# Side-chain swaps in a minibinder against a DUF1488 protein

The target was a DUF1488 domain-containing protein from Parashewanella.

Target sequence: MNQSVIFTDSLEFNTKQNTIKFTAQSMGVDIPCYISTKQLSALLNEKVEPEKAMEVAESFRFDIEEHFEEKIDAEEFDENGAVFY

Starting binder: SEEEREARRLYLAKKPIRRRLWKRFKREVLELGGGDESIKVLAEIDIIMRALQKNPELSAEEFEEIARELLEEILEDFREFVAREEAREAAQ

Computed backbone of the complex, before any changes:
């Protein structure tokens, strides 16, 4: 696990894509990380409506961040340098 | 600056402690049930631990002691909430 990854406090909801953006900082670079409301629903094992997505993401923030860290450590970036849950 | 580097070092040193506390308290909260209230409690725990983790005046050891005590209080309050809700439902 990469011990130098730090997530910022900002979470940004994209209503068109139904995703929440987390921002990781590693080696002086910002890495955008995305989780969808469908993936949040899987974490909760129940449907997550868009109006509750941010609350759910905050409640499971540490779990979500750990998953993103594992992908960053494994270098699982898309062609734009983003990480998807 | 030296202050920024020290703050970053302390923040990172607290991360494995935060992970350990989170795994314990998340399990205990979810085992109690409580529906939507449990989700709010988990968010409260996140807010508290994140604020303490960022506090540059706390060592990793102080972070663990303070965070554990506050989270145990939150968990006990939540246990009491769940017990009251079960009693109310049983009386209906």
């Amino acid at each position: 696990m990469n011990q130098s990854v730090i997530f910022t406090d900002s979470l940004e909801f994209n209503t068109k894509q139904n995703t929440i953006k987390f921002t990781a900082q590693s080696m002086g670079v910002d890495i955008p990380c995305y989780i969808s409301t469908k993936q949040l629903s899987a974490l909760l094992n129940e449907k997550v409506e868009p109006e509750k997505a941010m609350e759910v993401a905050e409640s499971f923030r540490f779990d979500i961040e750990e998953h993103f860290e594992e992908k960053i450590d494994a270098e699982e970036f898309d062609e734009n340098g983003a990480v998807f849950y | 600056s030296e202050e920024e580097r020290e703050a970053r070092r302390l923040y990172l040193a607290k991360k494995p402690i935060r992970r350990r506390l989170w795994k314990r308290f998340k399990r205990e909260v979810l085992e109690l049930g409580g529906g939507d209230e449990s989700i709010k409690v988990l968010a409260e725990i996140d807010i508290i631990m994140r604020a303490l983790q960022k506090n540059p005046e706390l060592s990793a050891e102080e972070f663990e002691e303070i965070a554990r005590e506050l989270l145990e209080e939150i968990l006990e309050d939540f246990r009491e909430f769940v017990a009251r809700e079960e009693a109310r439902e049983a009386a209906q």

Structures and effects on binding are presumably sensible estimates, but all were computed and none measured.

## Design 1: R to K at position 8, K to G at 40, R to K at 50

In the binder's first helix, R8 lay against the target's I6. In its second, K40 grazed the target's E55, while R50 rested on F62 and the like-charged R61.

The swaps were predicted to be very harmful, and the starting binder remained the incumbent. No reliable pose emerged to explain why, although glycine may have weakened the second helix.

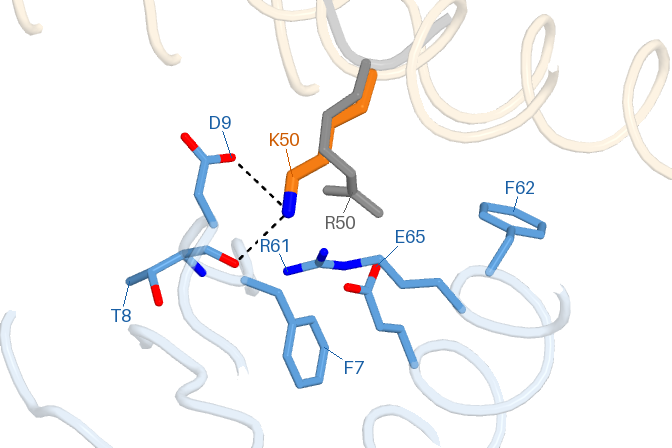
R to K at position 50 near the target's D9, R61 and F62, with the old side chain gray, the new one orange and target residues blue. Only one of the repeated predictions is pictured each time, with dashes for its possible hydrogen bonds; the description keeps to bonds found in a majority of the models.

## Design 2: D to E at positions 36 and 46, R to M at 50

Each of these second-helix residues sat near a like charge on the target: D36 near E46, D46 near E58, and R50 near R61. The latter two also touched the target's R61 and F62.

The predicted effect was strongly positive, and this design became the incumbent. The binder's E36 formed a salt bridge with the target's K52, its E46 hydrogen-bonded to the backbone of R61 and F62, and its M50 lay against D9, R61 and F62. Relief of charge repulsion probably contributed, though no swap could be credited alone.

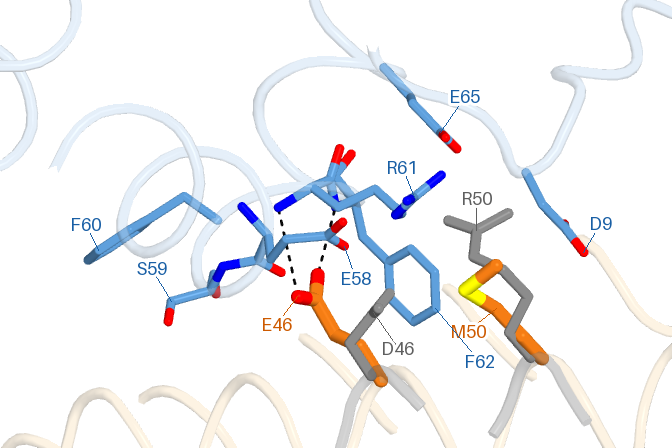
D to E at position 46 and R to M at 50, beside the target's D9, E58, R61 and F62.

## Design 3: R to S at position 18, K to E at 40, A to M at 43

The binder's first-helix R18 touched the target's F62 and paired with E65. On the second helix, K40 brushed the target's E55, and A43 its E58 and S59.

This combination was predicted to be highly harmful and gave no dependable pose. Serine may have been too short to replace arginine, while the other swaps brought negative charge and bulk toward an acidic surface.

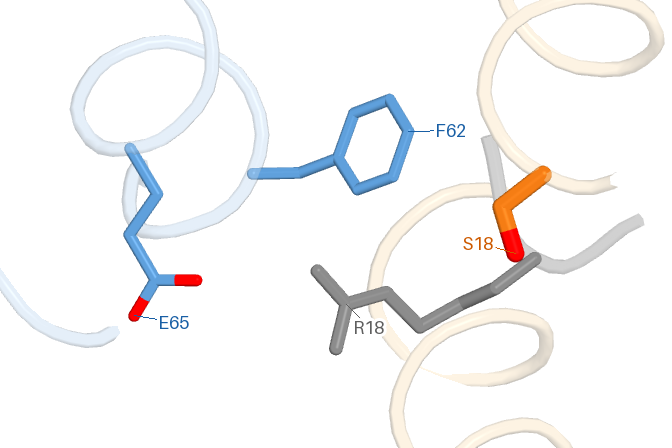
R to S at position 18, with the target's F62 and E65.

## Design 4: R to W at position 8, L to F at 12, M to H at 50

The binder's R8 and L12 shared the target's loop residue I6, with L12 also reaching S4. Binder M50 covered the target's D9, R61 and F62.

The predicted effect was large and negative. W8 kept the target's I6 and F12 added its V5, but H50 only skimmed D9 and F62, and binder R18 lost its salt bridge to E65. Poorer packing by the short, polar histidine was a plausible cause.

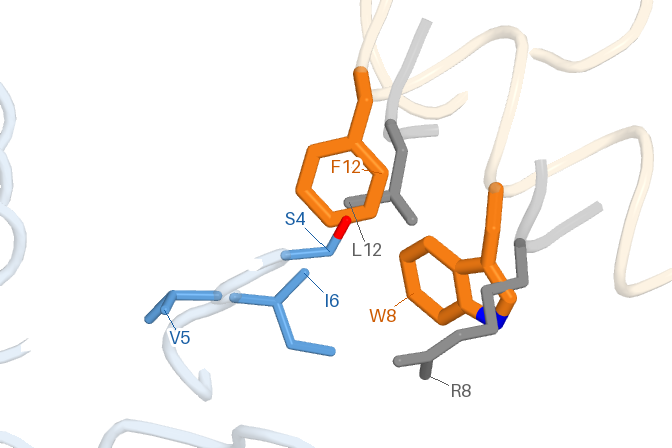
L to F at position 12 and R to W at 8, against the target's S4, V5 and I6.

## Design 5: W to Q at position 22, I to L at 39

The binder's first-helix W22 lay on the target's F62 and D63, hydrogen-bonding to the latter. Second-helix I39 touched the target's E55 and F60, its backbone bonding to S59.

The pair was predicted to be severely harmful. Q22 kept the hydrogen bond but lost the packing, and L39 traded the target's F60 for L44 and V56. The pose shifted, drawing binder R8 and Y11 off the target's I6. Both original shapes may have helped seat the helices.

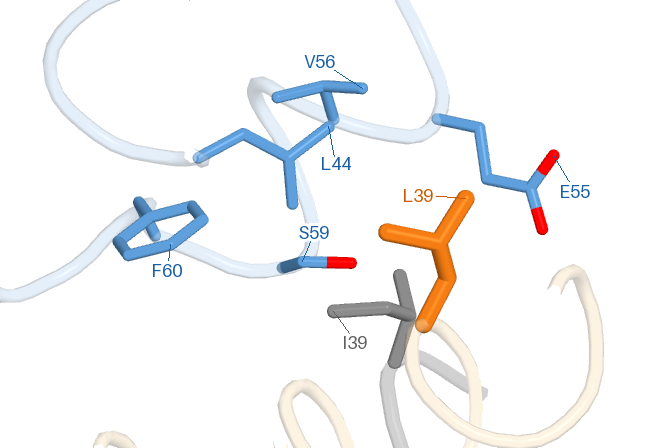
I to L at position 39, among the target's L44, E55, V56, S59 and F60.

## Design 6: R to M at position 18, L to R at 42

Binder R18 engaged the target's F62 and E65, while L42, in the second helix, rested on its S59 and F60.

Here the predicted effect was sharply negative. M18 still touched the target's F62 but could form no salt bridge. Both R42 and binder I39 lost the target's F60, suggesting that a charged side chain suited this hydrophobic patch poorly.

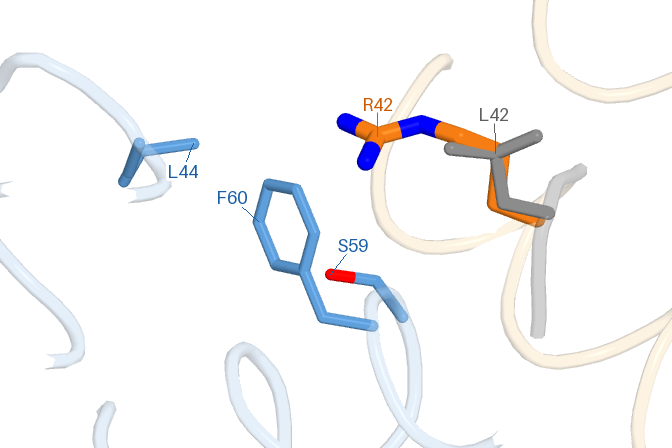
L to R at position 42, near the target's L44, S59 and F60.

## Design 7: L to A at position 42, A to D at 43, E to Q at 46

Along the binder's second helix, L42 met the target's S59 and F60, A43 grazed E58 and S59, and E46 bonded to the backbone of R61 and F62.

These swaps were predicted to be harmful. Q46 extended its backbone hydrogen bonds to the target's E58 and S59, but A42 no longer reached F60, and D43 sat near the like-charged E58. Binder E36 also lost its salt bridge. Repulsion and lost packing probably outweighed the added bonds.

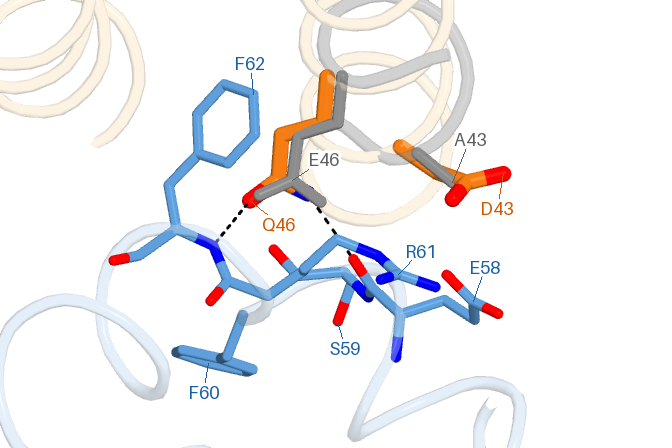
E to Q at position 46 and A to D at 43, along the target's E58 to F62.

## Design 8: K to L at position 15, W to F at 22, E to Q at 46

The binder's first-helix K15 bonded to the target's V5 backbone and paired with E69. Binder W22 held the target's F62 and D63, and binder E46 its R61 and F62.

The predicted effect was negative. Q46 again gained backbone bonds, but L15 made no lasting contact and F22 kept only the target's F62. Neither leucine nor phenylalanine can donate a side-chain hydrogen bond, a likely drawback opposite acidic residues.

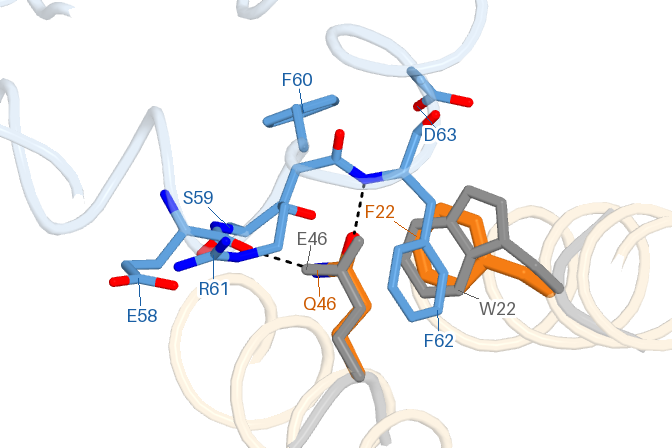
E to Q at position 46 and W to F at 22, with the target's E58 to D63.

## Design 9: R to G at position 8, L to K at 12, L to Y at 42

Binder R8 and L12 lay on the target's loop around I6, and L42 on its S59 and F60.

Together the swaps were predicted to be very harmful, and the binder could not be placed with confidence. Possible causes included a helix loosened by glycine, a charge against the target's hydrophobic I6, and crowding by tyrosine.

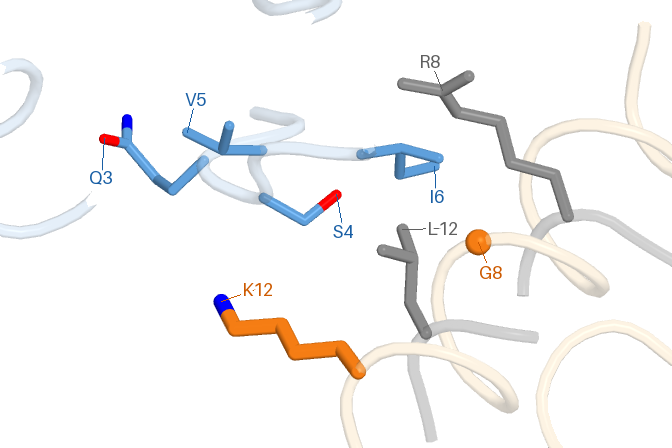
L to K at position 12 and R to G at 8, beside the target's Q3 to I6.

## Design 10: L to F at position 12, M to L at 49

The binder's L12 touched the target's S4 and I6, and its second-helix M49 touched F62.

The predicted effect of the pair was negative. F12 added the target's V5 and L49 retained F62, but binder R8 slipped off the target's I6 and binder M50 off D9. Branched leucine may have fitted less well than flexible methionine, though the contacts did not settle this.

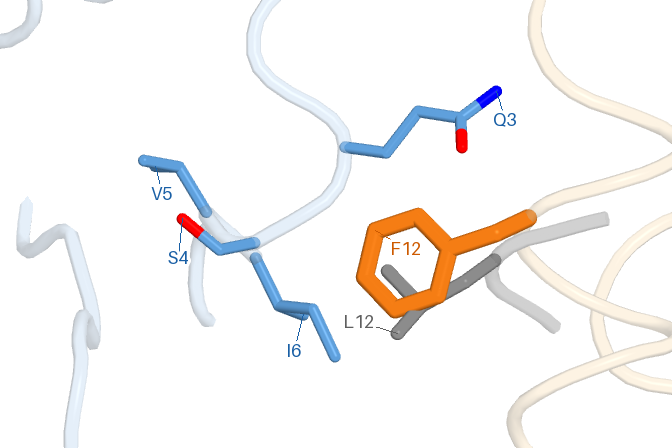
L to F at position 12, against the target's Q3, S4, V5 and I6.

## Design 11: L to F at position 12, E to V at 46

Binder L12 rested on the target's S4 and I6, while binder E46 both touched R61 and F62 and bonded to their backbone.

The swaps were predicted to be helpful, and this design became the incumbent. F12 spread across the target's Q3 to I6, V46 packed against R61 and F62, and binder A43 settled onto S59. The backbone bonds at position 46 and binder R18's salt bridge were lost, so nonpolar fit apparently compensated. Since F12 had also appeared in unfavorable designs, its benefit, if any, depended on the accompanying swaps.

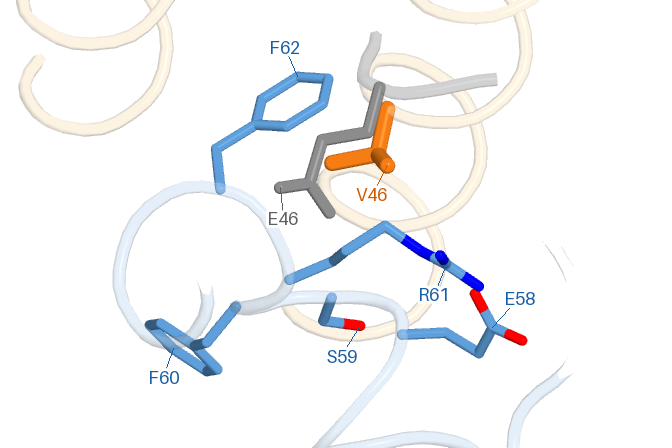
E to V at position 46, beside the target's S59, R61 and F62.

## Design 12: K to N at position 15, E to D at 36, A to F at 43

The binder's K15 and E36 formed salt bridges with the target's E69 and K52, respectively, and its A43 sat against S59.

A strongly negative effect was predicted, with no trustworthy pose. The shorter side chains may have broken both bridges, and phenylalanine may not have fitted in alanine's space.

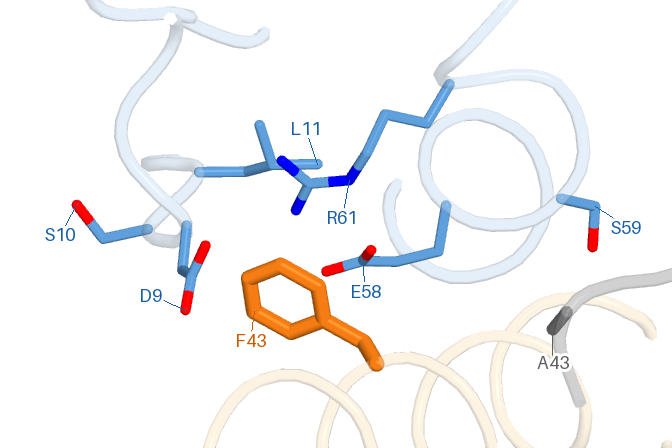
A to F at position 43, overlaid on the incumbent's pose near the target's E58, S59 and R61.

## Design 13: K to S at position 40, L to A at 42

Binder K40 made only glancing contact with the target's E55, whereas L42 packed against S59 and F60.

This pair was predicted to be harmful. S40 gained a hydrogen bond to the target's E55, but A42 and binder I39 both lost F60. The same losses had accompanied alanine in design 7, suggesting that leucine's reach mattered.

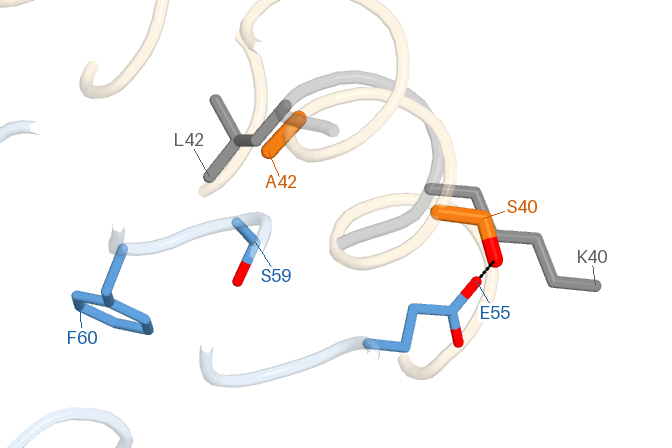
L to A at position 42 and K to S at 40, with the target's E55, S59 and F60.

## Design 14: F to Y at position 12, R to N at 19, V to T at 46

On the binder's first helix, F12 covered the target's Q3 to I6 and R19 paired with E66. Binder V46 lay on the target's R61 and F62.

The predicted effect was negative. T46 kept its packing and bonded to the target's S59 backbone, but Y12 retained only S4, and N19 merely brushed F62. Reduced loop coverage and the loss of R19's salt bridge were the likelier causes.

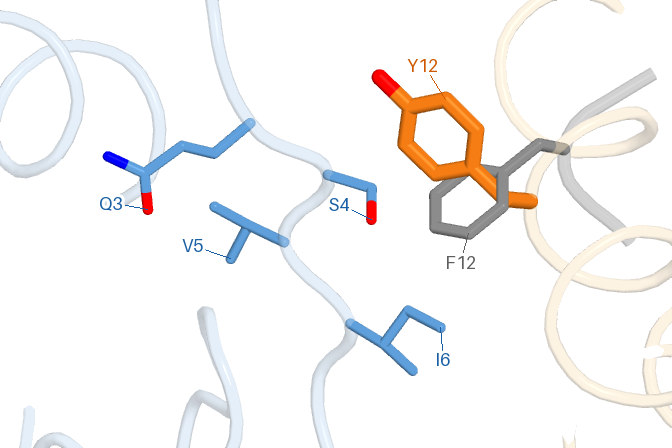
F to Y at position 12, beside the target's Q3 to I6.

## Design 15: F to Y at position 12, K to R at 15

The binder's F12 lay along the target's Q3 to I6, and its K15 paired with E69.

Although chemically conservative, the swaps were predicted to be highly harmful. No credible pose was available to explain this, but the added hydroxyl or the bulkier charged group may have fitted poorly beside the target's loop.

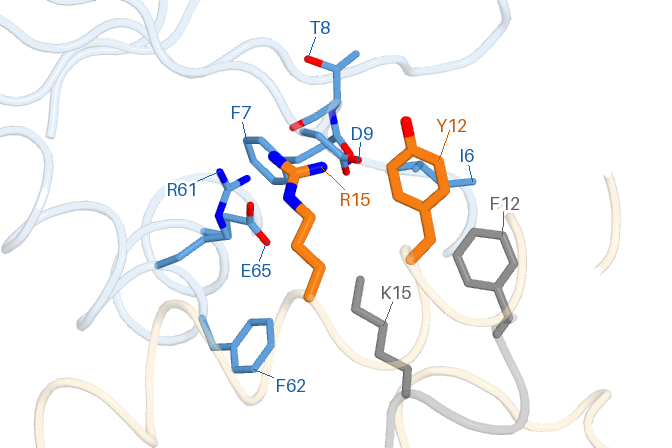
F to Y at position 12 and K to R at 15, overlaid on the incumbent's pose near the target's I6, F7, T8 and D9.

## Design 16: I to V at position 39, M to R at 50, F to Y at 81

Binder I39 touched the target's E55 and F60, and M50 its D9, R61 and F62. F81, in the binder's third helix, had no stable target contact.

The set was predicted to be harmless, with no real gain, and the incumbent stayed. R50 formed salt bridges with the target's D9 and E65 but sat near the like-charged R61. V39 and binder L42 lost the target's F60, and Y81 stayed clear of the interface. Gains and losses may have cancelled.

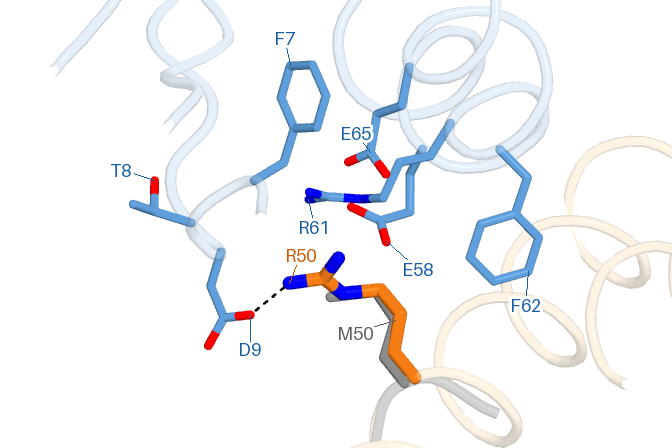
M to R at position 50, among the target's D9, R61, F62 and E65.

## The final design and the target's preferences

Design 11 was the best overall, with a confidently modelled interface and a large predicted improvement over the start. It carried L to F at position 12, D to E at 36, D to V at 46 and R to M at 50.

Final binder: SEEEREARRLYFAKKPIRRRLWKRFKREVLELGGGEESIKVLAEIVIIMMALQKNPELSAEEFEEIARELLEEILEDFREFVAREEAREAAQ

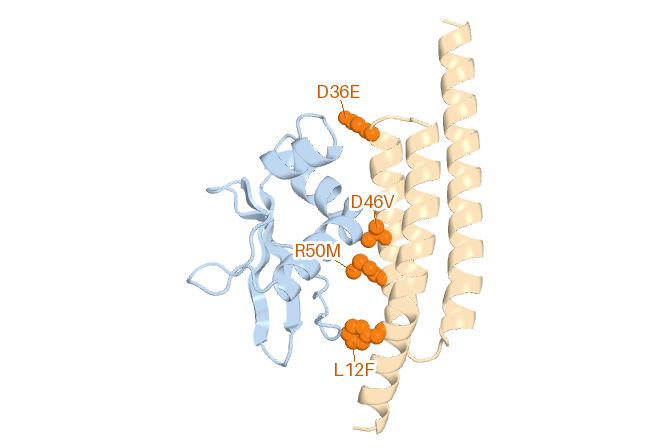
The final complex, with the target pale blue, the binder pale orange and side chains changed from the start as orange spheres.

The predictions favored nonpolar cover for three parts of the target: binder Y11 and F12 on the I6 loop, I39 and L42 on F60, and W22, V46, M49 and M50 around F62. Position 50 also tolerated arginine in one combination. Around this core they favored complementary charges, with binder K15, R19, K26 and K54 facing the target's E69, E66, D63 and D9, and binder E36 facing K52.

Because swaps came in groups, the cautions are tentative. The predictions argued against shrinking or charging position 42, replacing A43 with anything bulky or acidic, putting tyrosine or lysine at 12, and replacing K15, R18 or W22. Extra hydrogen bonds did not appear to make up for lost packing.